# Shaping an antibody against 5-formyltetrahydrofolate cyclo-ligase

A tyrosine, with a second tyrosine right beside it on the same loop, marks this site on 5-formyltetrahydrofolate cyclo-ligase from Bacillota. The binder is an antibody Fv. Every structure and outcome here comes from computer prediction, and none from lab measurement.

Target sequence: MITVQKEKLRKEILNIRNNMKKSEVEGLSEKIISRLVNMDIFKESKNVMIYLSFKNEVDTYKLLSHCKRLKKNVIVPFTVKEKKEIIPTLLKDQEKELVKSYYGYMEPSKEYLRPVNKEDIDIVIVPGVVFDERCCRIGFGGGYYDRFFSDVKDKVIKVGIAYEFQIVERVPVEEFDVPLDYVITEKRIIRKVSG

Starting binder: VH: QVQLVQSGAEVKKPGASVKVSCKGSGYTIDDYAIHWVRQAPGQRLEWIGEINAGMYFIKYNQKFKGRVTLTVDISASTAYMELSSLRSEDTAVYYCARAEEDSGSNIIIDIWGQGTLVTVSS VL: DVVMTQSPLSLPVTPGEPASISCRSSQSVLKSNGINPLNWYLQKPGQSPQLLIYGASKRASGVPDRFSGSGSGTDFTLKISRVEAEDVGVYYCMQTTQDQTTFGQGTKVEIK

The predicted pose of the binder on its target:
Amino acid sequence: MITVQKEKLRKEILNIRNNMKKSEVEGLSEKIISRLVNMDIFKESKNVMIYLSFKNEVDTYKLLSHCKRLKKNVIVPFTVKEKKEIIPTLLKDQEKELVKSYYGYMEPSKEYLRPVNKEDIDIVIVPGVVFDERCCRIGFGGGYYDRFFSDVKDKVIKVGIAYEFQIVERVPVEEFDVPLDYVITEKRIIRKVSG
Amino acid sequence: QVQLVQSGAEVKKPGASVKVSCKGSGYTIDDYAIHWVRQAPGQRLEWIGEINAGMYFIKYNQKFKGRVTLTVDISASTAYMELSSLRSEDTAVYYCARAEEDSGSNIIIDIWGQGTLVTVSS
Amino acid sequence: DVVMTQSPLSLPVTPGEPASISCRSSQSVLKSNGINPLNWYLQKPGQSPQLLIYGASKRASGVPDRFSGSGSGTDFTLKISRVEAEDVGVYYCMQTTQDQTTFGQGTKVEIK
Repeated sequence: MITVQKEKLRKEILNIRNNMKKSEVEGLSEKIISRLVNMDIFKESKNVMIYLSFKNEVDTYKLLSHCKRLKKNVIVPFTVKEKKEIIPTLLKDQEKELVKSYYGYMEPSKEYLRPVNKEDIDIVIVPGVVFDERCCRIGFGGGYYDRFFSDVKDKVIKVGIAYEFQIVERVPVEEFDVPLDYVITEKRIIRKVSG
Repeated sequence: QVQLVQSGAEVKKPGASVKVSCKGSGYTIDDYAIHWVRQAPGQRLEWIGEINAGMYFIKYNQKFKGRVTLTVDISASTAYMELSSLRSEDTAVYYCARAEEDSGSNIIIDIWGQGTLVTVSS
Repeated sequence: DVVMTQSPLSLPVTPGEPASISCRSSQSVLKSNGINPLNWYLQKPGQSPQLLIYGASKRASGVPDRFSGSGSGTDFTLKISRVEAEDVGVYYCMQTTQDQTTFGQGTKVEIK
């Protein structure tokens, strides 16, 4: 039942996002990244894990450039599908070390994998499809980020970046889902209130 | 154990449609692409198309464009191939197969279903 | 469209003999990152195809080392150092680009 509810929301939101024009993606992403880089939690971080954006996701490549200019360490995900695992890996040179997949997304080449300890990561910029004001998230399925966070929940800052239309009233939540600490849109910063 | 189990053999008349199912188990269906390939009696393997639900990607062999539809029901872990306006030349064994990416640019079709014989005869 | 042409189309072999199968593509399949997305399959009688070689030269898990692949760009070769009775079947090369996936005509290897 929750899986069916999540899938319906995912399809609804992805339909909207898939129809965005390139100029909308670029303009809204710039606003979202500007909000993020001006937050103290980002400014104070040294080791920043950032997903590599694909299609109409919030564009993270400008954030990679900001991190390089600010001399922050950029950590990117490498997915191991058979283990349903994300390996956080240090990115030194995005032009040499990232390869374009068959489907067009970028990932680090195996030659340049530099795994890091999860506990050394200060902040993780998290992709998702649907978010709510409690900072709960629906990803693409498989639970990769929820599994990634399961053993470091309170040790790393978790920030979702999303377009405002990806924010819904309520995301269905399962016990293993890990809520984020912040969700940033082009319009606002949403902070998890834990009482 | 990763498996693809296809629906049973079908006999159709010219002009009809057929929908072949491909149920995956032992993996998350939207993490991988499903390819459809057919083989007429005594003939080579012929690629029909590819669907990757997780990447929102569908590609058809131009030979079949307009007659074939590929879909995935993620909740049922099942891929479907529907071929319409059937002709006798469409008589073949239809395979689904899982593909994964190696190093981001090589596609490896590694797990095949058992095949579904579709016979088109009047 | 990328056309894959195999040679020979029929290859009778005495057990213990070597076998060599050629696959030529009408366009280079070599990617800018140095990868050739060229795979080899064996379809044994009455069975689904099974992967033998991927990336032109890498053996799939469980494939005996008597199978080897080589080549780059447009010309590729599958070699069987000593054919065994279980190697009977039709061998296909396959390329995958973003435009489409295409198979060669197949090479029927049979014991004679």

HC and LC mark the binder's heavy and light chains, each numbered sequentially rather than by an antibody scheme. Each design mutates the reference, meaning the best design so far.

## Design 1: HC E50L and E101R

Q: HC E50 hydrogen-bonds to target Y102 and Y103, and HC E101 to target S101, Y105 and the Y102 backbone. Is predicted binding preserved, improved or reduced following HC E50L and E101R?

A: Greatly reduced. The binder has no reliable placement, so its new contacts are unknown. Losing those hydrogen bonds is a likely cause, though neither mutation can be blamed alone.

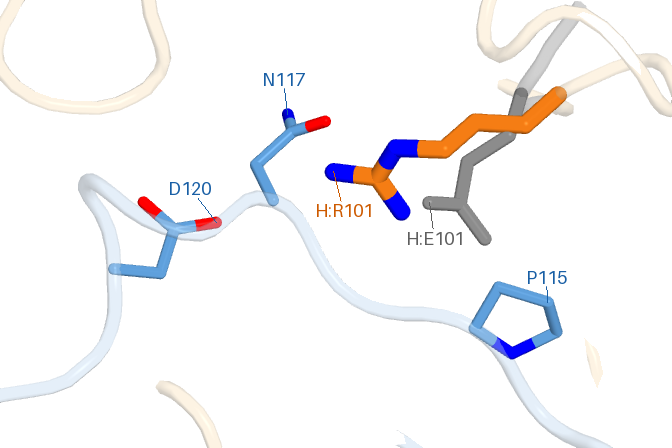
HC E101R with the old binder overlaid on the new pose: old side chain gray, new one orange, and target P115, N117 and D120 blue. Throughout, dashed lines are the polar contacts of just the one model drawn; a bond that most other predictions lack is treated as absent in the text.

## Design 2: HC T28D and G104Y

Q: HC T28 hydrogen-bonds to target K84, while HC G104 grazes target E107. Where does the HC T28D and G104Y variant stand?

A: Level with the reference in predicted binding, so it is not kept. HC D28 only brushes target K84, and HC Y104 rests against target K110. HC D31 gains a salt bridge to target K84 but loses contacts with target K81 and Y144, perhaps an even trade.

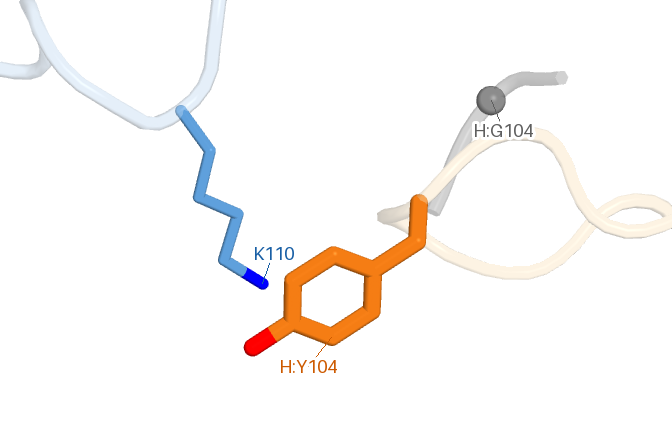
HC G104Y beside target K110, with the old binder overlaid on the new pose.

## Design 3: HC T28E and LC Q98Y

Q: HC T28 bonds to target K84, and LC Q98 skims target Y102. Quick check on HC T28E with LC Q98Y: gain, loss or wash?

A: A predicted wash, and the reference stays. HC E28 hardly meets target K84, LC Y98 finds no lasting partner, and HC D31 loses target Y144. Placing an acid near a lysine does not guarantee a salt bridge.

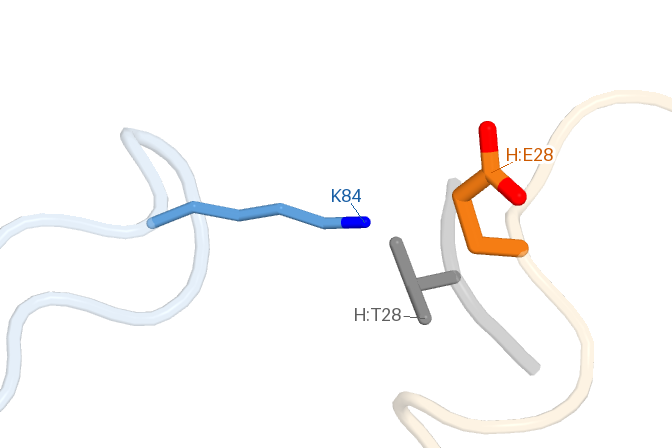
HC T28E and target K84.

## Design 4: HC Y56W and LC T97V

Q: HC Y56 lies against target L14 and F140 and makes a backbone hydrogen bond to target K55. LC T97 makes one to target Y102. With HC Y56W and LC T97V, would the binder hold on more firmly?

A: No, the modelled grip is about the same, and neither is kept. HC W56 repeats the tyrosine's contacts, so a larger ring seems to add little. LC V97 loses its bond, which may be dispensable.

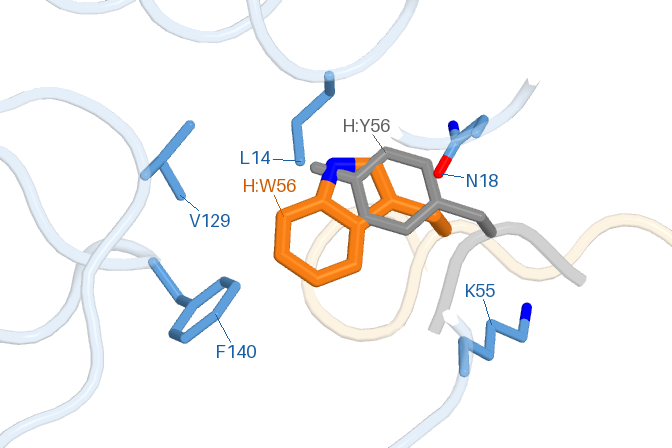
HC Y56W among target L14, N18, K55, V129 and F140.

## Design 5: HC D30Q and Y56D

Q: HC D30 only grazes target F140, while HC Y56 leans on target L14 and F140. Do HC D30Q and Y56D reduce binding?

A: No, predicted binding increases, and this becomes the reference. HC Q30 hydrogen-bonds to the target G141 backbone. HC D56 bonds to target N18 and keeps the backbone bond to target K55. The new polar contacts apparently outweigh the lost ring, though the credit cannot be divided.

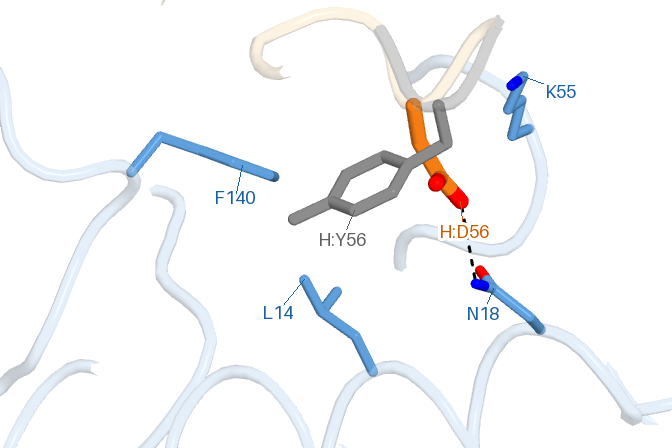
HC Y56D among target L14, N18, K55 and F140.

## Design 6: HC E50R and F57Y

Q: HC E50 bonds to target Y102 and Y103, and HC F57 sits against the latter. Would HC E50R and F57Y disrupt binding?

A: Yes, predicted binding is severely disrupted. No dependable arrangement of the complex emerges. As in design 1, HC E50 is replaced, which makes it the natural suspect, although both designs carry a second mutation.

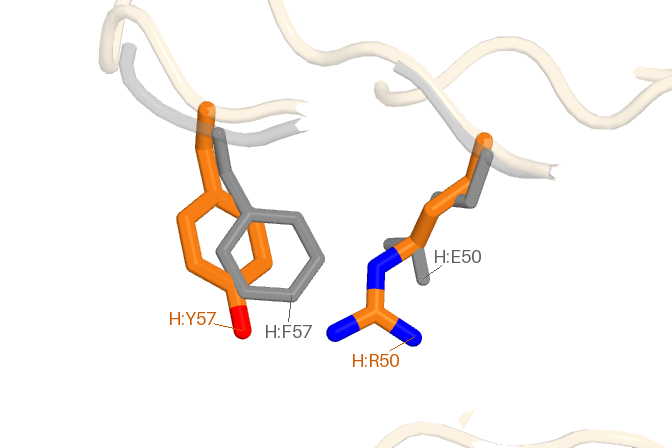
HC E50R and F57Y, with the old binder overlaid on the new pose and no target residue near enough to draw.

## Design 7: HC N52F and M55L

Q: HC N52 hydrogen-bonds to target Y103, and HC M55 touches target Y103 and Y105. Is binding preserved, improved or reduced after HC N52F and M55L?

A: Improved in the prediction, and both carry forward. HC F52 rests on target Y103, as HC A33 now does, and HC L55 adds contact with target F54. Target Y103 loses its hydrogen bonds to HC positions 50 and 52, suggesting that hydrophobic packing serves this aromatic patch well.

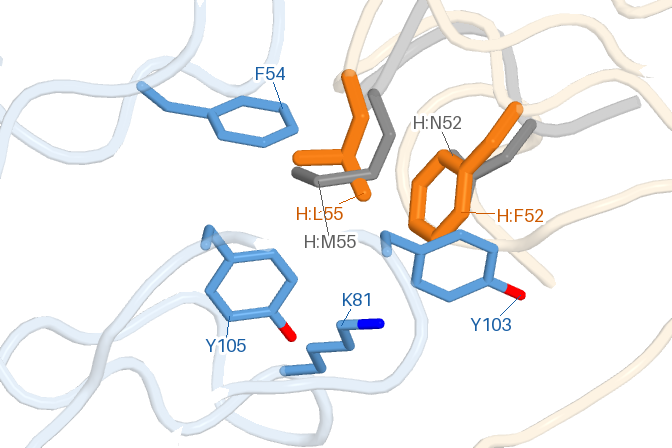
HC M55L and N52F with target F54, K81, Y103 and Y105.

## Design 8: HC A33I and L55W

Q: HC A33 touches target Y103, and HC L55 nestles among target F54, Y103 and Y105. Where do HC A33I and L55W leave the binder?

A: Far behind the reference in computed binding. HC I33 still meets target Y103, but HC W55 leaves both tyrosines to lie against target F54, E57 and F140. HC D56 loses its bonds to target N18 and K55. The added bulk probably displaces the binder's loop.

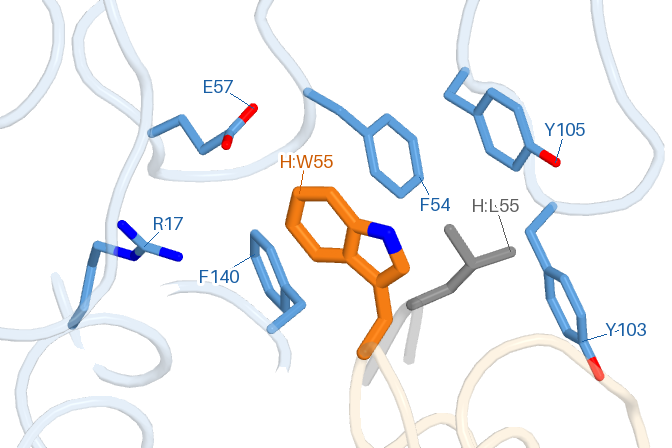
HC L55W with target R17, F54, E57, Y103, Y105 and F140.

## Design 9: LC T97L and Q98S

Q: In the current reference, LC T97 and LC Q98 both hydrogen-bond to target Y102. Do LC T97L and Q98S reduce binding?

A: No, predicted binding holds, and the reference is unchanged. LC L97 has no persistent contact, and LC S98 just brushes target Y102. These light-chain bonds appear to contribute little.

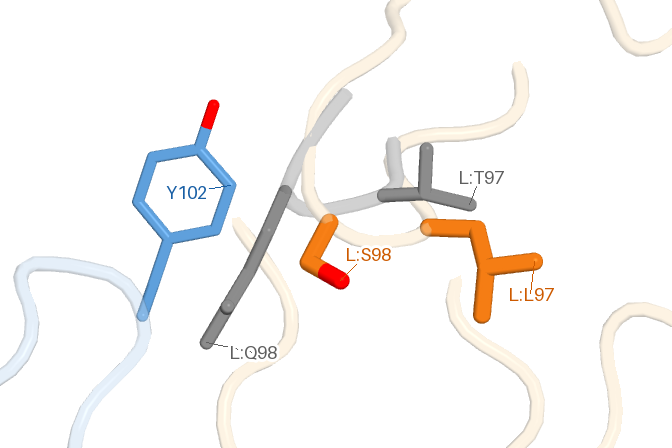
LC Q98S and T97L near target Y102, with the old binder overlaid on the new pose.

## Design 10: HC F52W and D56Y

Q: HC F52 rests on target Y103, and HC D56 bonds to target N18 and K55. Are HC F52W and D56Y a gain, a loss or a wash?

A: A predicted loss. HC W52 spreads across target K81, Y103 and Y105, while HC Y56 returns to target L14 and F140. The bond to target N18 disappears, which may cost more than the extra packing repays.

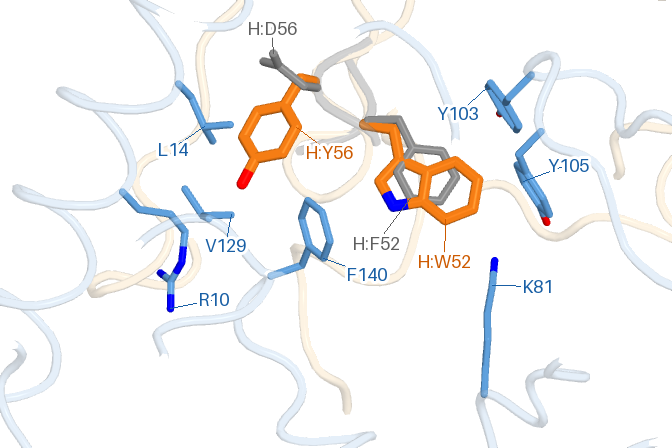
HC D56Y and F52W with target R10, L14, K81, Y103, Y105, V129 and F140.

## Design 11: HC T28D and Q30N

Q: HC T28 bonds to target K84, and HC Q30 to the target G141 backbone. Would HC T28D and Q30N give a firmer hold?

A: Yes, a firmer hold is predicted, making this the reference. HC D28 and HC D31 both form salt bridges with target K84, and HC N30 bonds to the target F140 backbone. HC T28D brings no gain in design 2, so any benefit from it seems to depend on the surrounding residues.

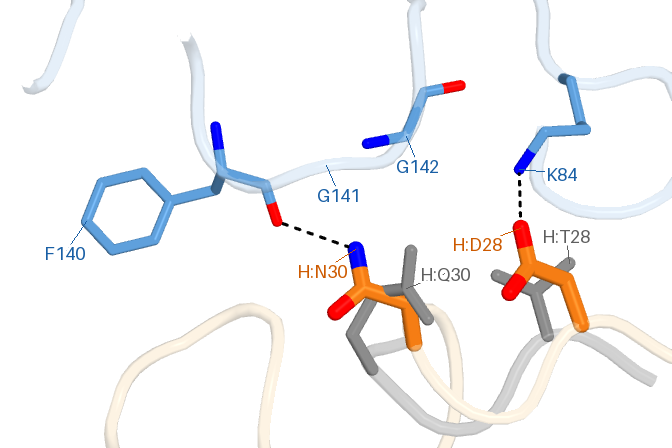
HC Q30N and T28D with target K84, F140, G141 and G142.

## Design 12: HC F52I and F57V

Q: HC F52 and HC F57 both press against target Y103. Would HC F52I and F57V disrupt binding?

A: Yes, modelled binding weakens. HC I52 scarcely reaches target Y103, HC V57 shifts to target F54, and HC E50 loses target Y102. Smaller branched side chains seem unable to cover the tyrosine as the rings do.

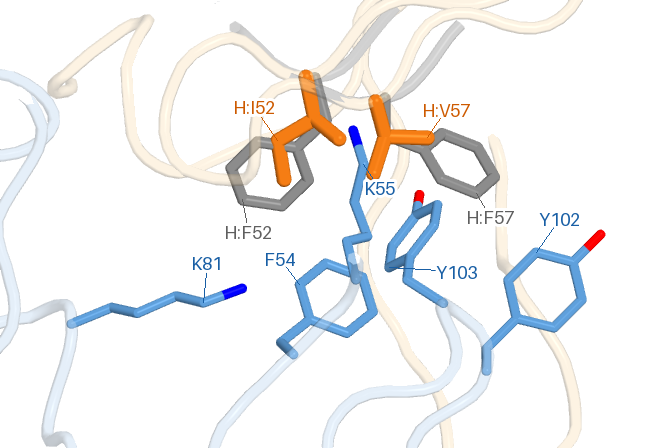
HC F57V and F52I with target F54, K55, K81, Y102 and Y103.

## Design 13: HC D56E and I107Y

Q: HC D56 contacts target L14, N18 and K55, while HC I107 touches target Y102 and Y103. Is binding preserved, improved or reduced with HC D56E and I107Y?

A: Preserved in the prediction, so the reference stands. HC E56 keeps the same contacts, suggesting that either acid fits. HC Y107 meets only target Y102. Elsewhere, a salt bridge from HC E101 to target K81 may be offset by repulsion between HC E100 and target E82.

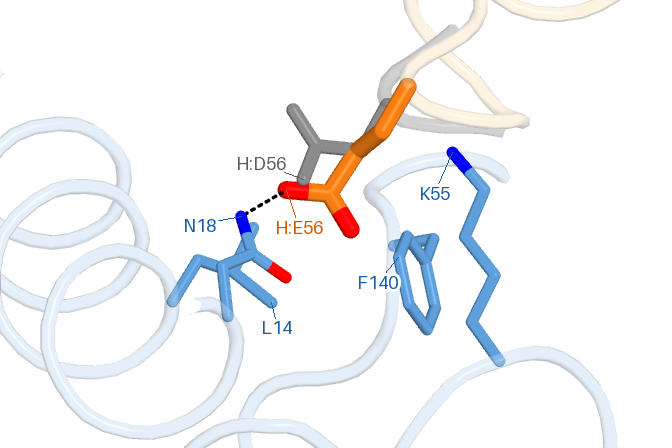
HC D56E among target L14, N18, K55 and F140.

## Design 14: HC D56G and I58E

Q: HC D56 touches target L14 and bonds to target N18 and K55, whereas HC I58 has no stable target contact. Where does the HC D56G and I58E variant stand?

A: Behind the reference in predicted binding. HC G56 retains only the backbone bond to target K55, and HC E58 finds no partner. The missing aspartate side chain is a plausible cause, though an indirect effect of HC E58 remains possible.

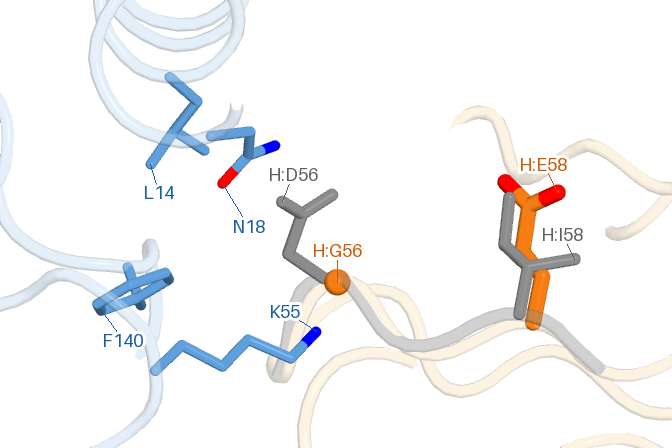
HC D56G and I58E with target L14, N18, K55 and F140.

## What this target wants

The best overall is design 11, predicted to bind far better than the start. It carries HC T28D, D30N, N52F, M55L and Y56D.

Final binder: VH: QVQLVQSGAEVKKPGASVKVSCKGSGYDINDYAIHWVRQAPGQRLEWIGEIFAGLDFIKYNQKFKGRVTLTVDISASTAYMELSSLRSEDTAVYYCARAEEDSGSNIIIDIWGQGTLVTVSS VL: DVVMTQSPLSLPVTPGEPASISCRSSQSVLKSNGINPLNWYLQKPGQSPQLLIYGASKRASGVPDRFSGSGSGTDFTLKISRVEAEDVGVYYCMQTTQDQTTFGQGTKVEIK

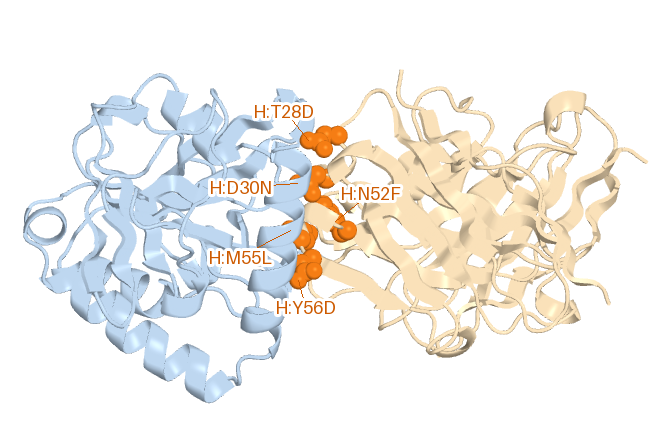
The final complex, with the target pale blue, the binder pale orange and side chains changed from the start as orange spheres.

The predictions favor a heavy chain that surrounds target Y102 and Y103. That means phenylalanines at HC 52 and 57 against target Y103, leucine at HC 55 among the aromatic rings, and glutamates at HC 50 and 101 bonding to target Y102.

Around that core, they favor polar partners: aspartates at HC 28 and 31 for target K84, an amide at HC 30 for the backbone around target F140, and an acid at HC 56 for target N18. LC 97 and 98 appear tolerant of change.

They argue against replacing the HC 50 and 101 glutamates, enlarging HC 33 and 55 together, shrinking the rings at HC 52 and 57, or giving up the acid at HC 56. Because the mutations come in pairs, each single-position preference remains an inference.